Mutations in a minibinder against a bacterial DUF4440 domain-containing protein

The target was a bacterial DUF4440 domain-containing protein.

Target sequence: MKKFITLIVVALMSTSSLLAQTKSEKQVEQAVETMRLAMISGDRNVLNNLASDKLTYGHSSGKIESKTDFVETLATKKSDFKSITLSNQTIDVQGKTAVVRHVLDADTFDGGKPGKVHLGIVLVFAKDGSNWKLLARQAFKLP

Starting minibinder sequence: QNEQQYTLEQRQQIKQKLEQLEQEGKVKDPNAQEALRSFKETPIEDDIFVLFYQAVIALILRELQ

A model of the two together, with the target as the first chain:
């Protein structure tokens, strides 16, 4: 009797853990999509609420920006993404930490000058309360 | 913190309005169009829904400027 009840409780807890992992993956996927839209729009409110105050944002050049620089660079169109296409995306959630990898292809209009970028991206999200906040981003050139 | 506190009823109304605008062809920005294809699958009780909504609206408003 007790071993059977224990087995049922363990099975139910395992199912709940798998459902929580799936929910977390969907939340992170939605946070990535929100980031994509916010990088295109340059909206300060969305960018500020998406990013952790401890954000480090690495460019493929090796430059690292703070949250303030990240937000203002996009909001002032010093970096101006007209479109962003994400491909080959993977999401790995470990508790309150998520690592996302994808390929970013974008049409840009930085300082009014058209351009294109093709980059590999690593994102780190940390869960803060009910929200996944962007903690780190690193871009790198693809071979 | 600038958290958005929307009731579930308000979130439902936002969802319905965005779906209506999409059906009427009034969402012109291709990036917003792409995002709205996944919109139905986002649970409205998740706080990311509000931030996602704000991100979509920002693109729609930018197109109208």
């Amino acid at each position: 009797m007790k071993k059977f009840i224990t087995l049922i409780v363990v099975a139910l807890m395992s199912t709940s853990s798998l459902l929580a992992q799936t929910k977390s993956e969907k939340q992170v996927e939605q946070a990535v999509e929100t980031m994509r839209l916010a990088m295109i729009s340059g909206d300060r409110n969305v960018l500020n609420n998406l990013a952790s105050d401890k954000l480090t944002y690495g460019h493929s050049s090796g430059k690292i920006e703070s949250k303030t620089d990240f937000v203002e660079t996009l909001a002032t169109k010093k970096s101006d993404f007209k479109s962003i296409t994400l491909s080959n995306q993977t999401i790995d959630v470990q508790g309150k930490t998520a690592v996302v990898r994808h390929v970013l292809d974008a049409d840009t209009f930085d300082g009014g000058k058209p351009g294109k970028v093709h980059l590999g991206i690593v994102l780190v999200f940390a869960k803060d309360g009910s929200n996944w906040k962007l903690l780190a981003r690193q871009a790198f050139k693809l071979p | 913190q600038n958290e958005q506190q929307y009731t579930l009823e308000q979130r439902q109304q936002i969802k319905q309005k965005l779906e209506q605008l999409e059906q009427e062809g009034k969402v012109k920005d291709p990036n917003a169009q792409e995002a709205l294809r996944s919109f139905k699958e986002t649970p409205i009780e998740d706080d990311i829904f509000v931030l996602f909504y704000q991100a979509v609206i920002a693109l729609i408003l930018r197109e109208l400027q």

All structures and effects on binding were computed from models of the interface, not measured.

For predicted binding, the first variant, combining binder asparagine 31 to serine, glutamate 34 to methionine and leucine 59 to phenylalanine, was highly detrimental. Asn31 had hydrogen-bonded to target Arg36 and Lys82, Glu34 had paired with that arginine, and Leu59 had rested against target Leu37, Ile40 and Ser41. The variant could not be placed reliably, so the starting design remained the current lead.

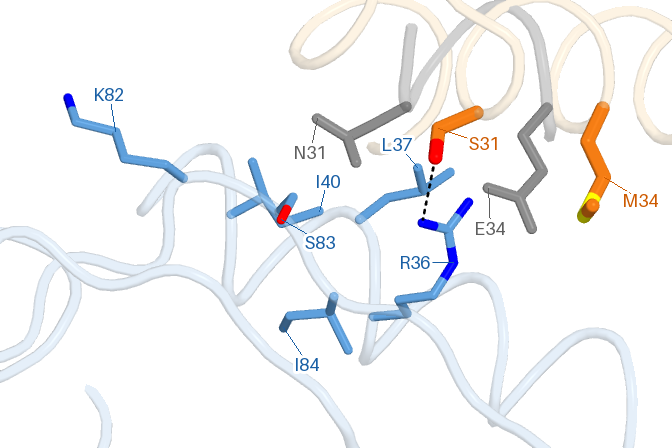
Asparagine 31 to serine and glutamate 34 to methionine (old side chains gray, new orange), with target Arg36, Ile40 and Lys82 (blue). Each close-up shows one of several predicted models, with close polar atoms joined by dashes; the text goes by what most predictions agree on, which may be fewer bonds.

Glutamate 3 to glutamine left predicted binding about the same. Glu3 had only grazed target Asn131, and Gln3 made no lasting contact, suggesting that this charge mattered little. The current lead was unchanged.

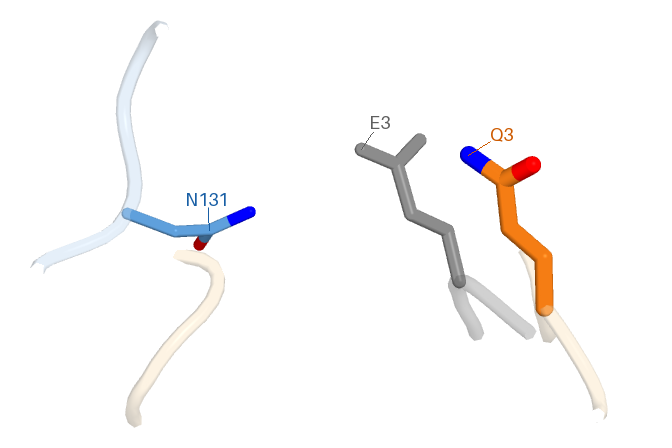
Glutamate 3 to glutamine, with target Asn131.

Glutamine 54 to tyrosine greatly worsened modelled binding. Gln54, in binder helix 3, had hydrogen-bonded to target Asn45. No dependable pose emerged, perhaps because a rigid ring could not reproduce the flexible amide's bond.

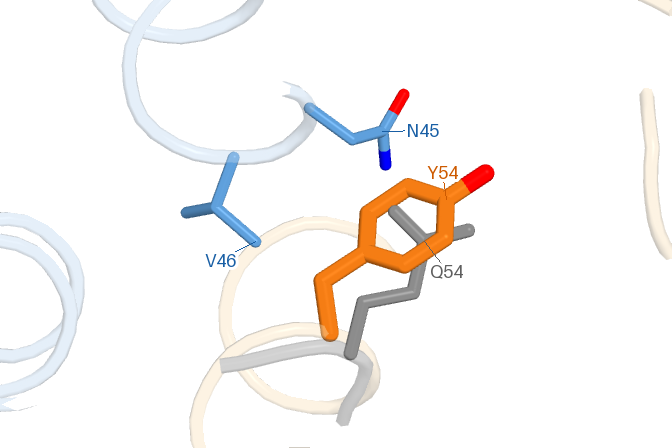
Glutamine 54 to tyrosine on the earlier pose, with target Asn45 and Val46.

Serine 38 to lysine was a large predicted upgrade and gave a new current lead. Ser38, in helix 2, had scarcely reached target Gln30, whereas Lys38 formed a salt bridge with target Glu29. Its reach and positive charge apparently outweighed losses that included binder Phe52's packing against target Glu33 and Leu37.

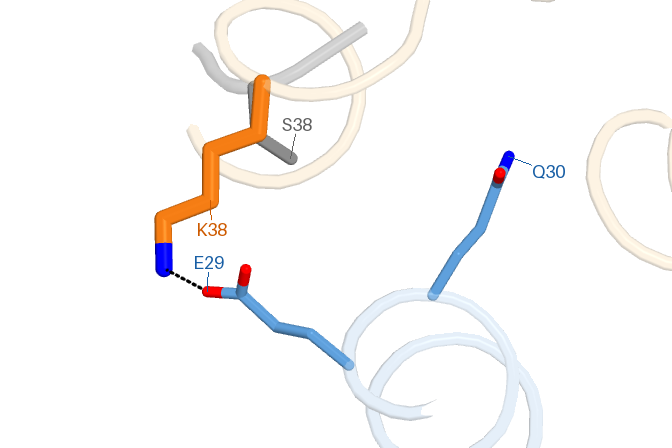
Serine 38 to lysine, with target Glu29 and Gln30.

Glutamine 54 to leucine sharply decreased predicted affinity and left the binder's placement uncertain. Leucine is similar in size to glutamine but cannot make its hydrogen bond to target Asn45, which pointed to a need for the amide.

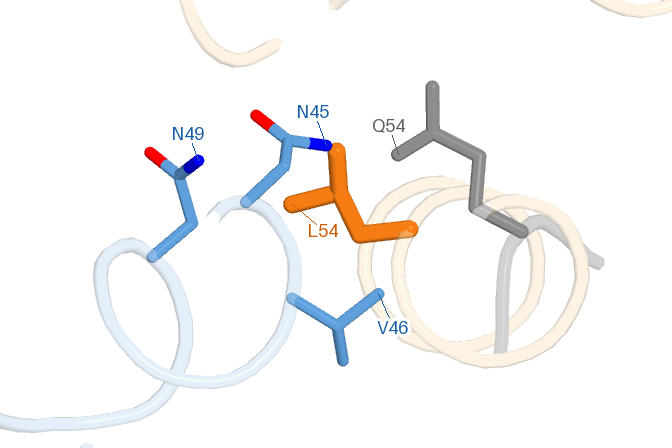
Glutamine 54 to leucine on the earlier pose, with target Asn45, Val46 and Asn49.

For computed binding, asparagine 31 to alanine, glutamine 54 to glycine and arginine 62 to serine were together severely detrimental. The original residues had hydrogen-bonded to target Arg36, Asn45 and the Ile40 backbone, respectively. With all three shortened, no convincing complex emerged.

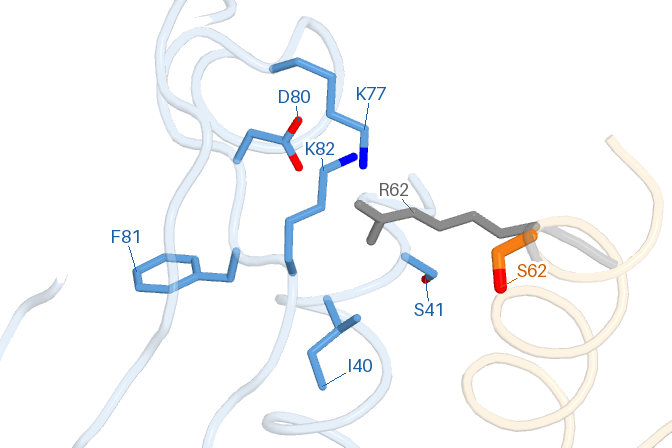
Arginine 62 to serine on the earlier pose, with target Ile40 and Ser41.

Asparagine 31 to threonine, aspartate 47 to arginine and phenylalanine 52 to tyrosine made predicted binding much weaker. Thr31 only brushed target Arg36 and Ile40, and Arg47 lost the hydrogen bond to target Ser130. Added packing of Tyr52 against target Glu33 and Leu37 evidently did not compensate.

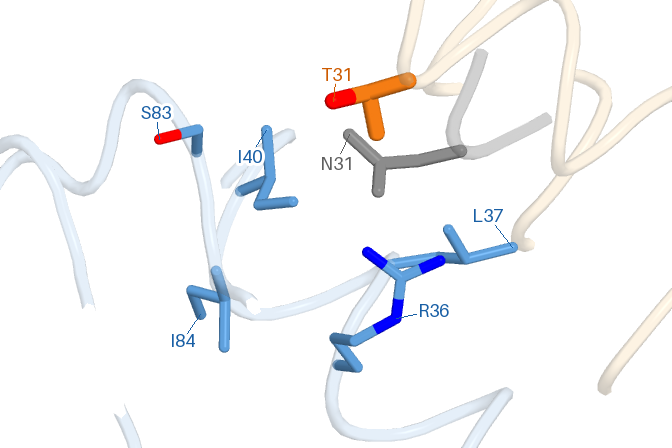
Asparagine 31 to threonine, with target Arg36 and Ile40.

Arginine 62 to glutamine greatly worsened modelled binding. This helix 3 residue exchanged its hydrogen bond to the target Ile40 backbone for one to the target Ser41 backbone and stopped packing against the isoleucine. Arginine's reach probably mattered, although binder Thr42 also lost its hydrogen bond to target Gln30.

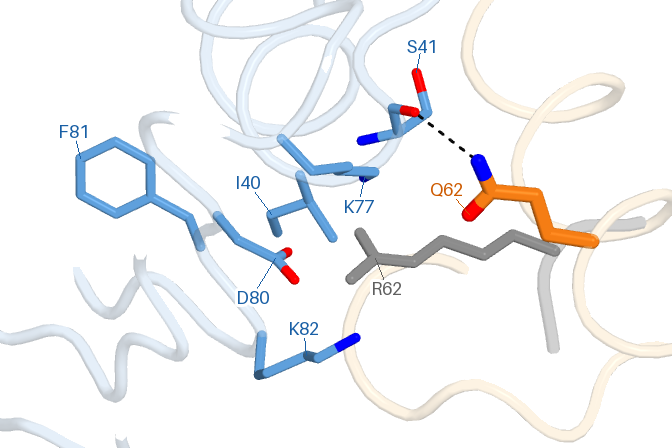
Arginine 62 to glutamine, with target Ile40 and Ser41.

Glutamate 3 to aspartate with tyrosine 6 to phenylalanine was a predicted downgrade. Neither position held the target before or after, so their contacts offered no explanation. Elsewhere, binder Lys38 lost its salt bridge to target Glu29.

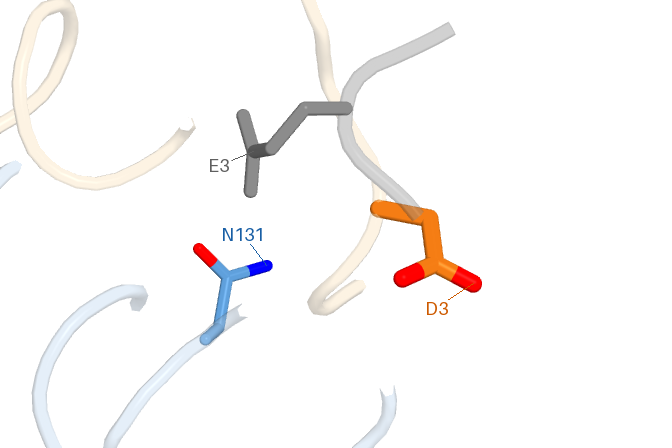
Glutamate 3 to aspartate, with target Asn131.

Isoleucine 48 to tryptophan with glutamine 54 to serine sharply decreased predicted affinity. Ile48, in helix 3, had lain against target Gln30 and Ala31, while Trp48 left Gln30 and extended to target Thr34, Leu50 and Trp132. Ser54 lost the hydrogen bond to target Asn45, a likely cost given the earlier mutations there.

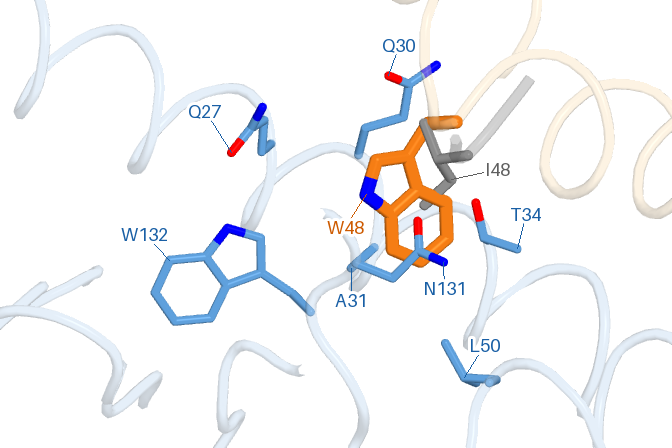
Isoleucine 48 to tryptophan, with target Ala31, Thr34, Leu50 and Trp132.

For modelled binding, glutamate 3 to isoleucine, tyrosine 6 to phenylalanine and alanine 35 to leucine were highly detrimental, leaving no reliable pose. Of these positions, only Ala35 had made steady contact, lying against target Glu33 and Leu37, where leucine may have been too bulky.

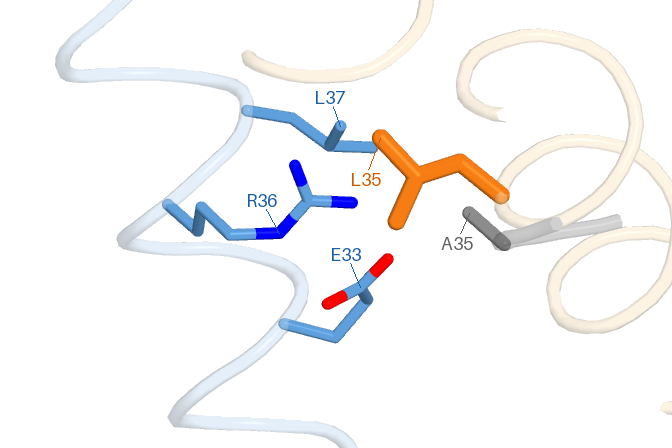
Alanine 35 to leucine on the earlier pose, with target Glu33, Arg36 and Leu37.

Lysine 38 to arginine, leucine 59 to serine and arginine 62 to tyrosine made predicted binding far weaker. Lys38 had paired with target Glu29, and both Leu59 and Arg62 had touched target Ile40. The variant had no settled position, possibly because a small hydroxyl side chain and a rigid ring served that isoleucine poorly.

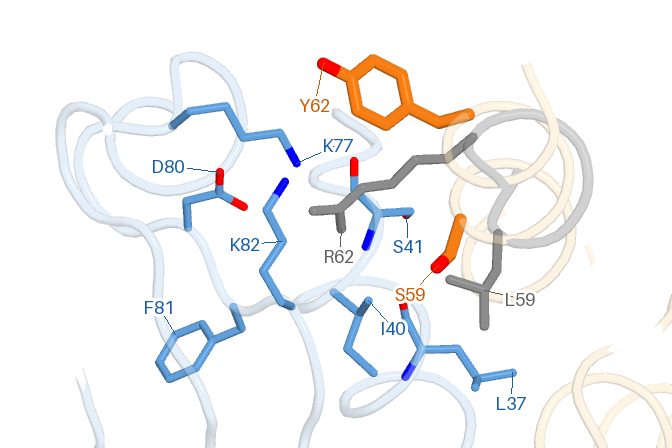
Arginine 62 to tyrosine and leucine 59 to serine on the earlier pose, with target Leu37, Ile40 and Ser41.

Glutamate 3 to glutamine, asparagine 31 to aspartate and aspartate 46 to glutamate improved computed binding, and all three entered the current lead. Asp31, in helix 2, kept asparagine's shape and its packing against target Arg36 and Ile40 while adding a salt bridge to the arginine. Gln3 made no lasting contact and Glu46 only grazed target Gln27. The new charge pair was a plausible cause, but it was not tested alone.

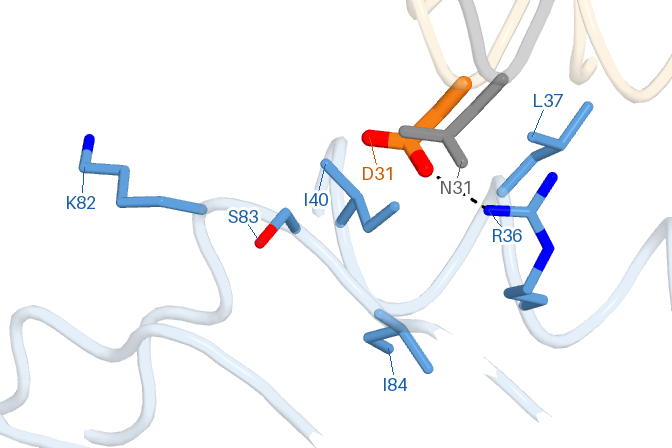
Asparagine 31 to aspartate, with target Arg36 and Ile40.

Alanine 35 to glycine with leucine 59 to valine was a large predicted downgrade. Ala35 had rested against target Glu33 and Leu37, and Leu59 against target Ile40 and Ser41. Trimming both may have removed too much packing from this particular lead, but the pose was too uncertain to tell.

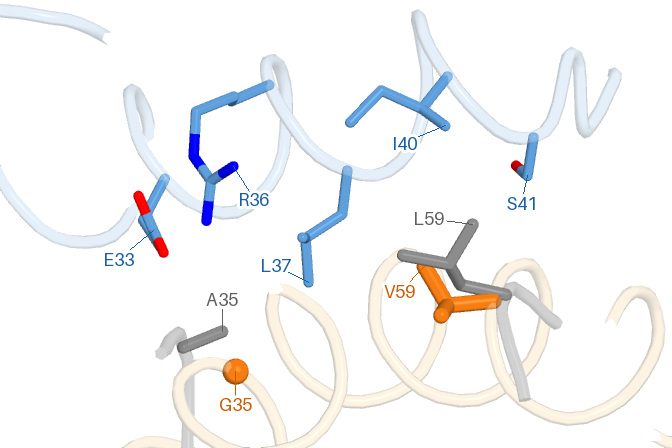
Alanine 35 to glycine and leucine 59 to valine on the earlier pose, with target Glu33, Leu37 and Ile40.

Alanine 35 to glycine with threonine 42 to valine increased predicted affinity, and the variant became the current lead. Gly35 kept only faint contact with target Glu33 and Leu37, while Val42, in a loop, replaced a hydrogen bond to target Gln30 with packing. Binder Lys38 and Glu41 gained salt bridges to target Glu33 and Lys26, respectively, suggesting that helix 2 had settled more favorably.

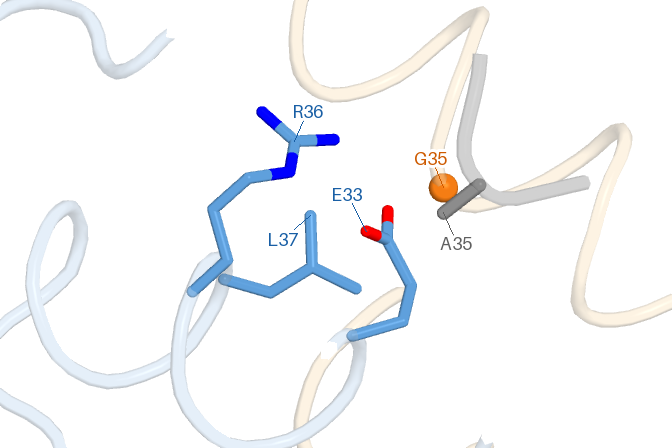
Alanine 35 to glycine, with target Glu33, Arg36 and Leu37.

For computed binding, aspartate 31 to serine with glutamate 41 to glutamine was severely detrimental. The two acids had paired with target Arg36 and Lys26, respectively, and neither neutral replacement held the target. The binder shifted position, consistent with these charges having helped to anchor it.

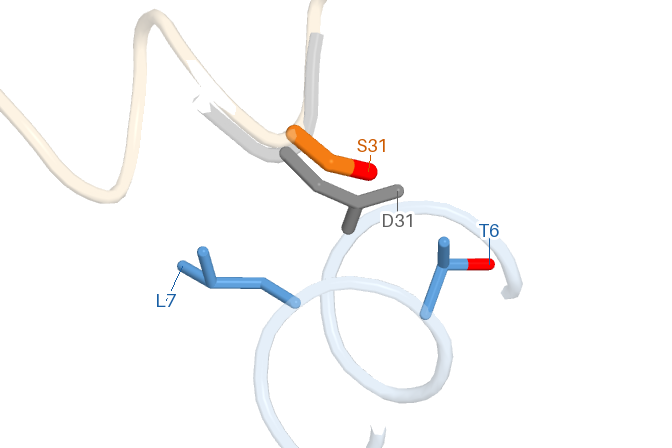
Aspartate 31 to serine, with the earlier binder laid onto the new pose, and target Thr6 and Leu7.

Glutamine 3 to tyrosine with isoleucine 48 to tyrosine made predicted binding much weaker. Tyr3 gained a hydrogen bond to target Asn131, and Tyr48 one to the target Trp132 backbone. However, Tyr48 left target Gln30, as tryptophan had, and binder Leu51 lost its packing against target Leu50. A large ring at position 48 may have disturbed the seating of helix 3.

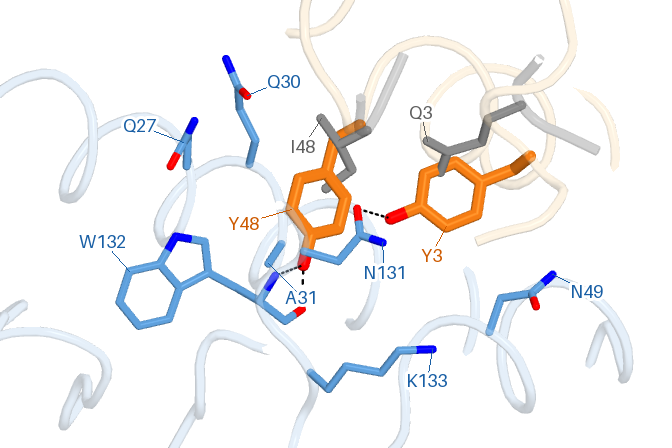
Isoleucine 48 to tyrosine and glutamine 3 to tyrosine, with target Gln30, Ala31, Asn131 and Trp132.

Aspartate 29 to serine, isoleucine 48 to threonine and leucine 59 to valine improved modelled binding and were carried into the current lead. Thr48 kept isoleucine's branching and its packing against target Gln30, added a hydrogen bond to that residue and reached target Gln27. Val59 retained target Leu37 but gave up Ile40 and Ser41, and binder position 29 made no steady contact before or after. Binder Asp31 also gained a hydrogen bond to the target Ile84 backbone, and Arg62 a salt bridge to target Asp80. Gly35 and Val59 were now tolerated together, so their effect appeared to depend on the surrounding sequence.

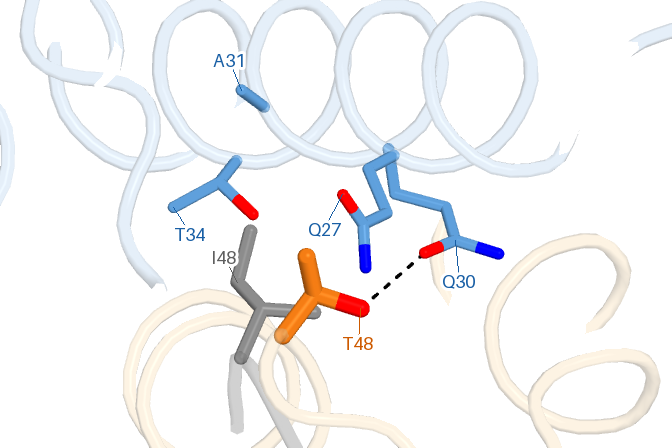
Isoleucine 48 to threonine, with target Gln27, Gln30 and Ala31.

Glutamate 46 to histidine with alanine 58 to glutamine was a large predicted downgrade. His46 touched target Gln27 without glutamate's hydrogen bond, and Gln58 lay against target Asp43 as alanine had. Binder Gln54 lost its bond to target Asn45, and Leu51 its contact with target Leu50, perhaps because the larger residue at position 58 nudged helix 3.

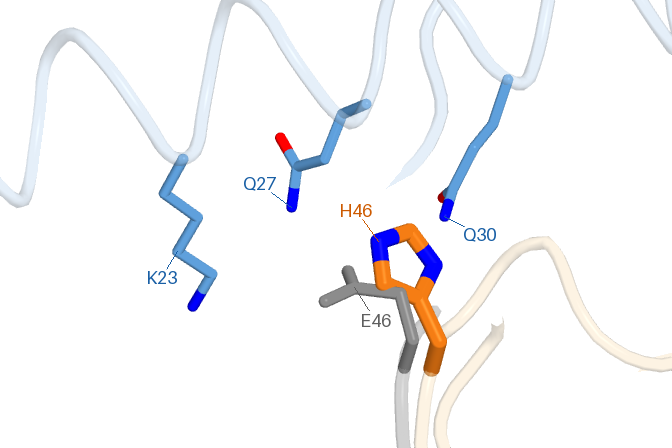
Glutamate 46 to histidine, with target Lys23, Gln27 and Gln30.

The best design overall was the last current lead, which was predicted to bind far better than the start. It differed from the starting binder by carrying Gln3, Ser29, Asp31, Gly35, Lys38, Val42, Glu46, Thr48 and Val59.

Final minibinder sequence: QNQQQYTLEQRQQIKQKLEQLEQEGKVKSPDAQEGLRKFKEVPIEEDTFVLFYQAVIAVILRELQ

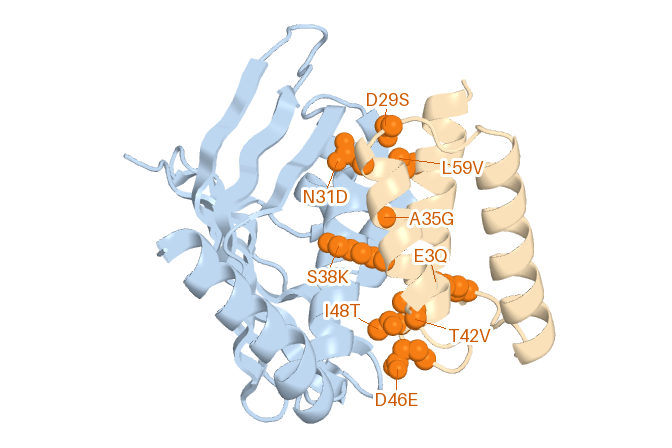
The final complex, with the target pale blue, the binder pale orange and side chains that differ from the start as orange spheres.

On binder helix 2, the predictions favored complementary charges: aspartate at 31 against target Arg36, and lysine at 38 near target Glu29 and Glu33, the only gain traced to a single mutation. On helix 3 they favored keeping Gln54 for target Asn45 and Arg62 for the target Ile40 backbone and Asp80, with binder Leu51, Phe52, Ala55 and Val59 covering the patch around target Thr34, Leu37, Val46 and Leu50. In combination with other mutations, they favored compact branched residues at 42 and 48 beside target Gln30, and glutamate at 46 beside target Gln27. They argued against replacing Gln54 or Arg62 and, from combined mutations only, against serine, alanine or threonine at 31 and bulky residues at 35, 48 or 58.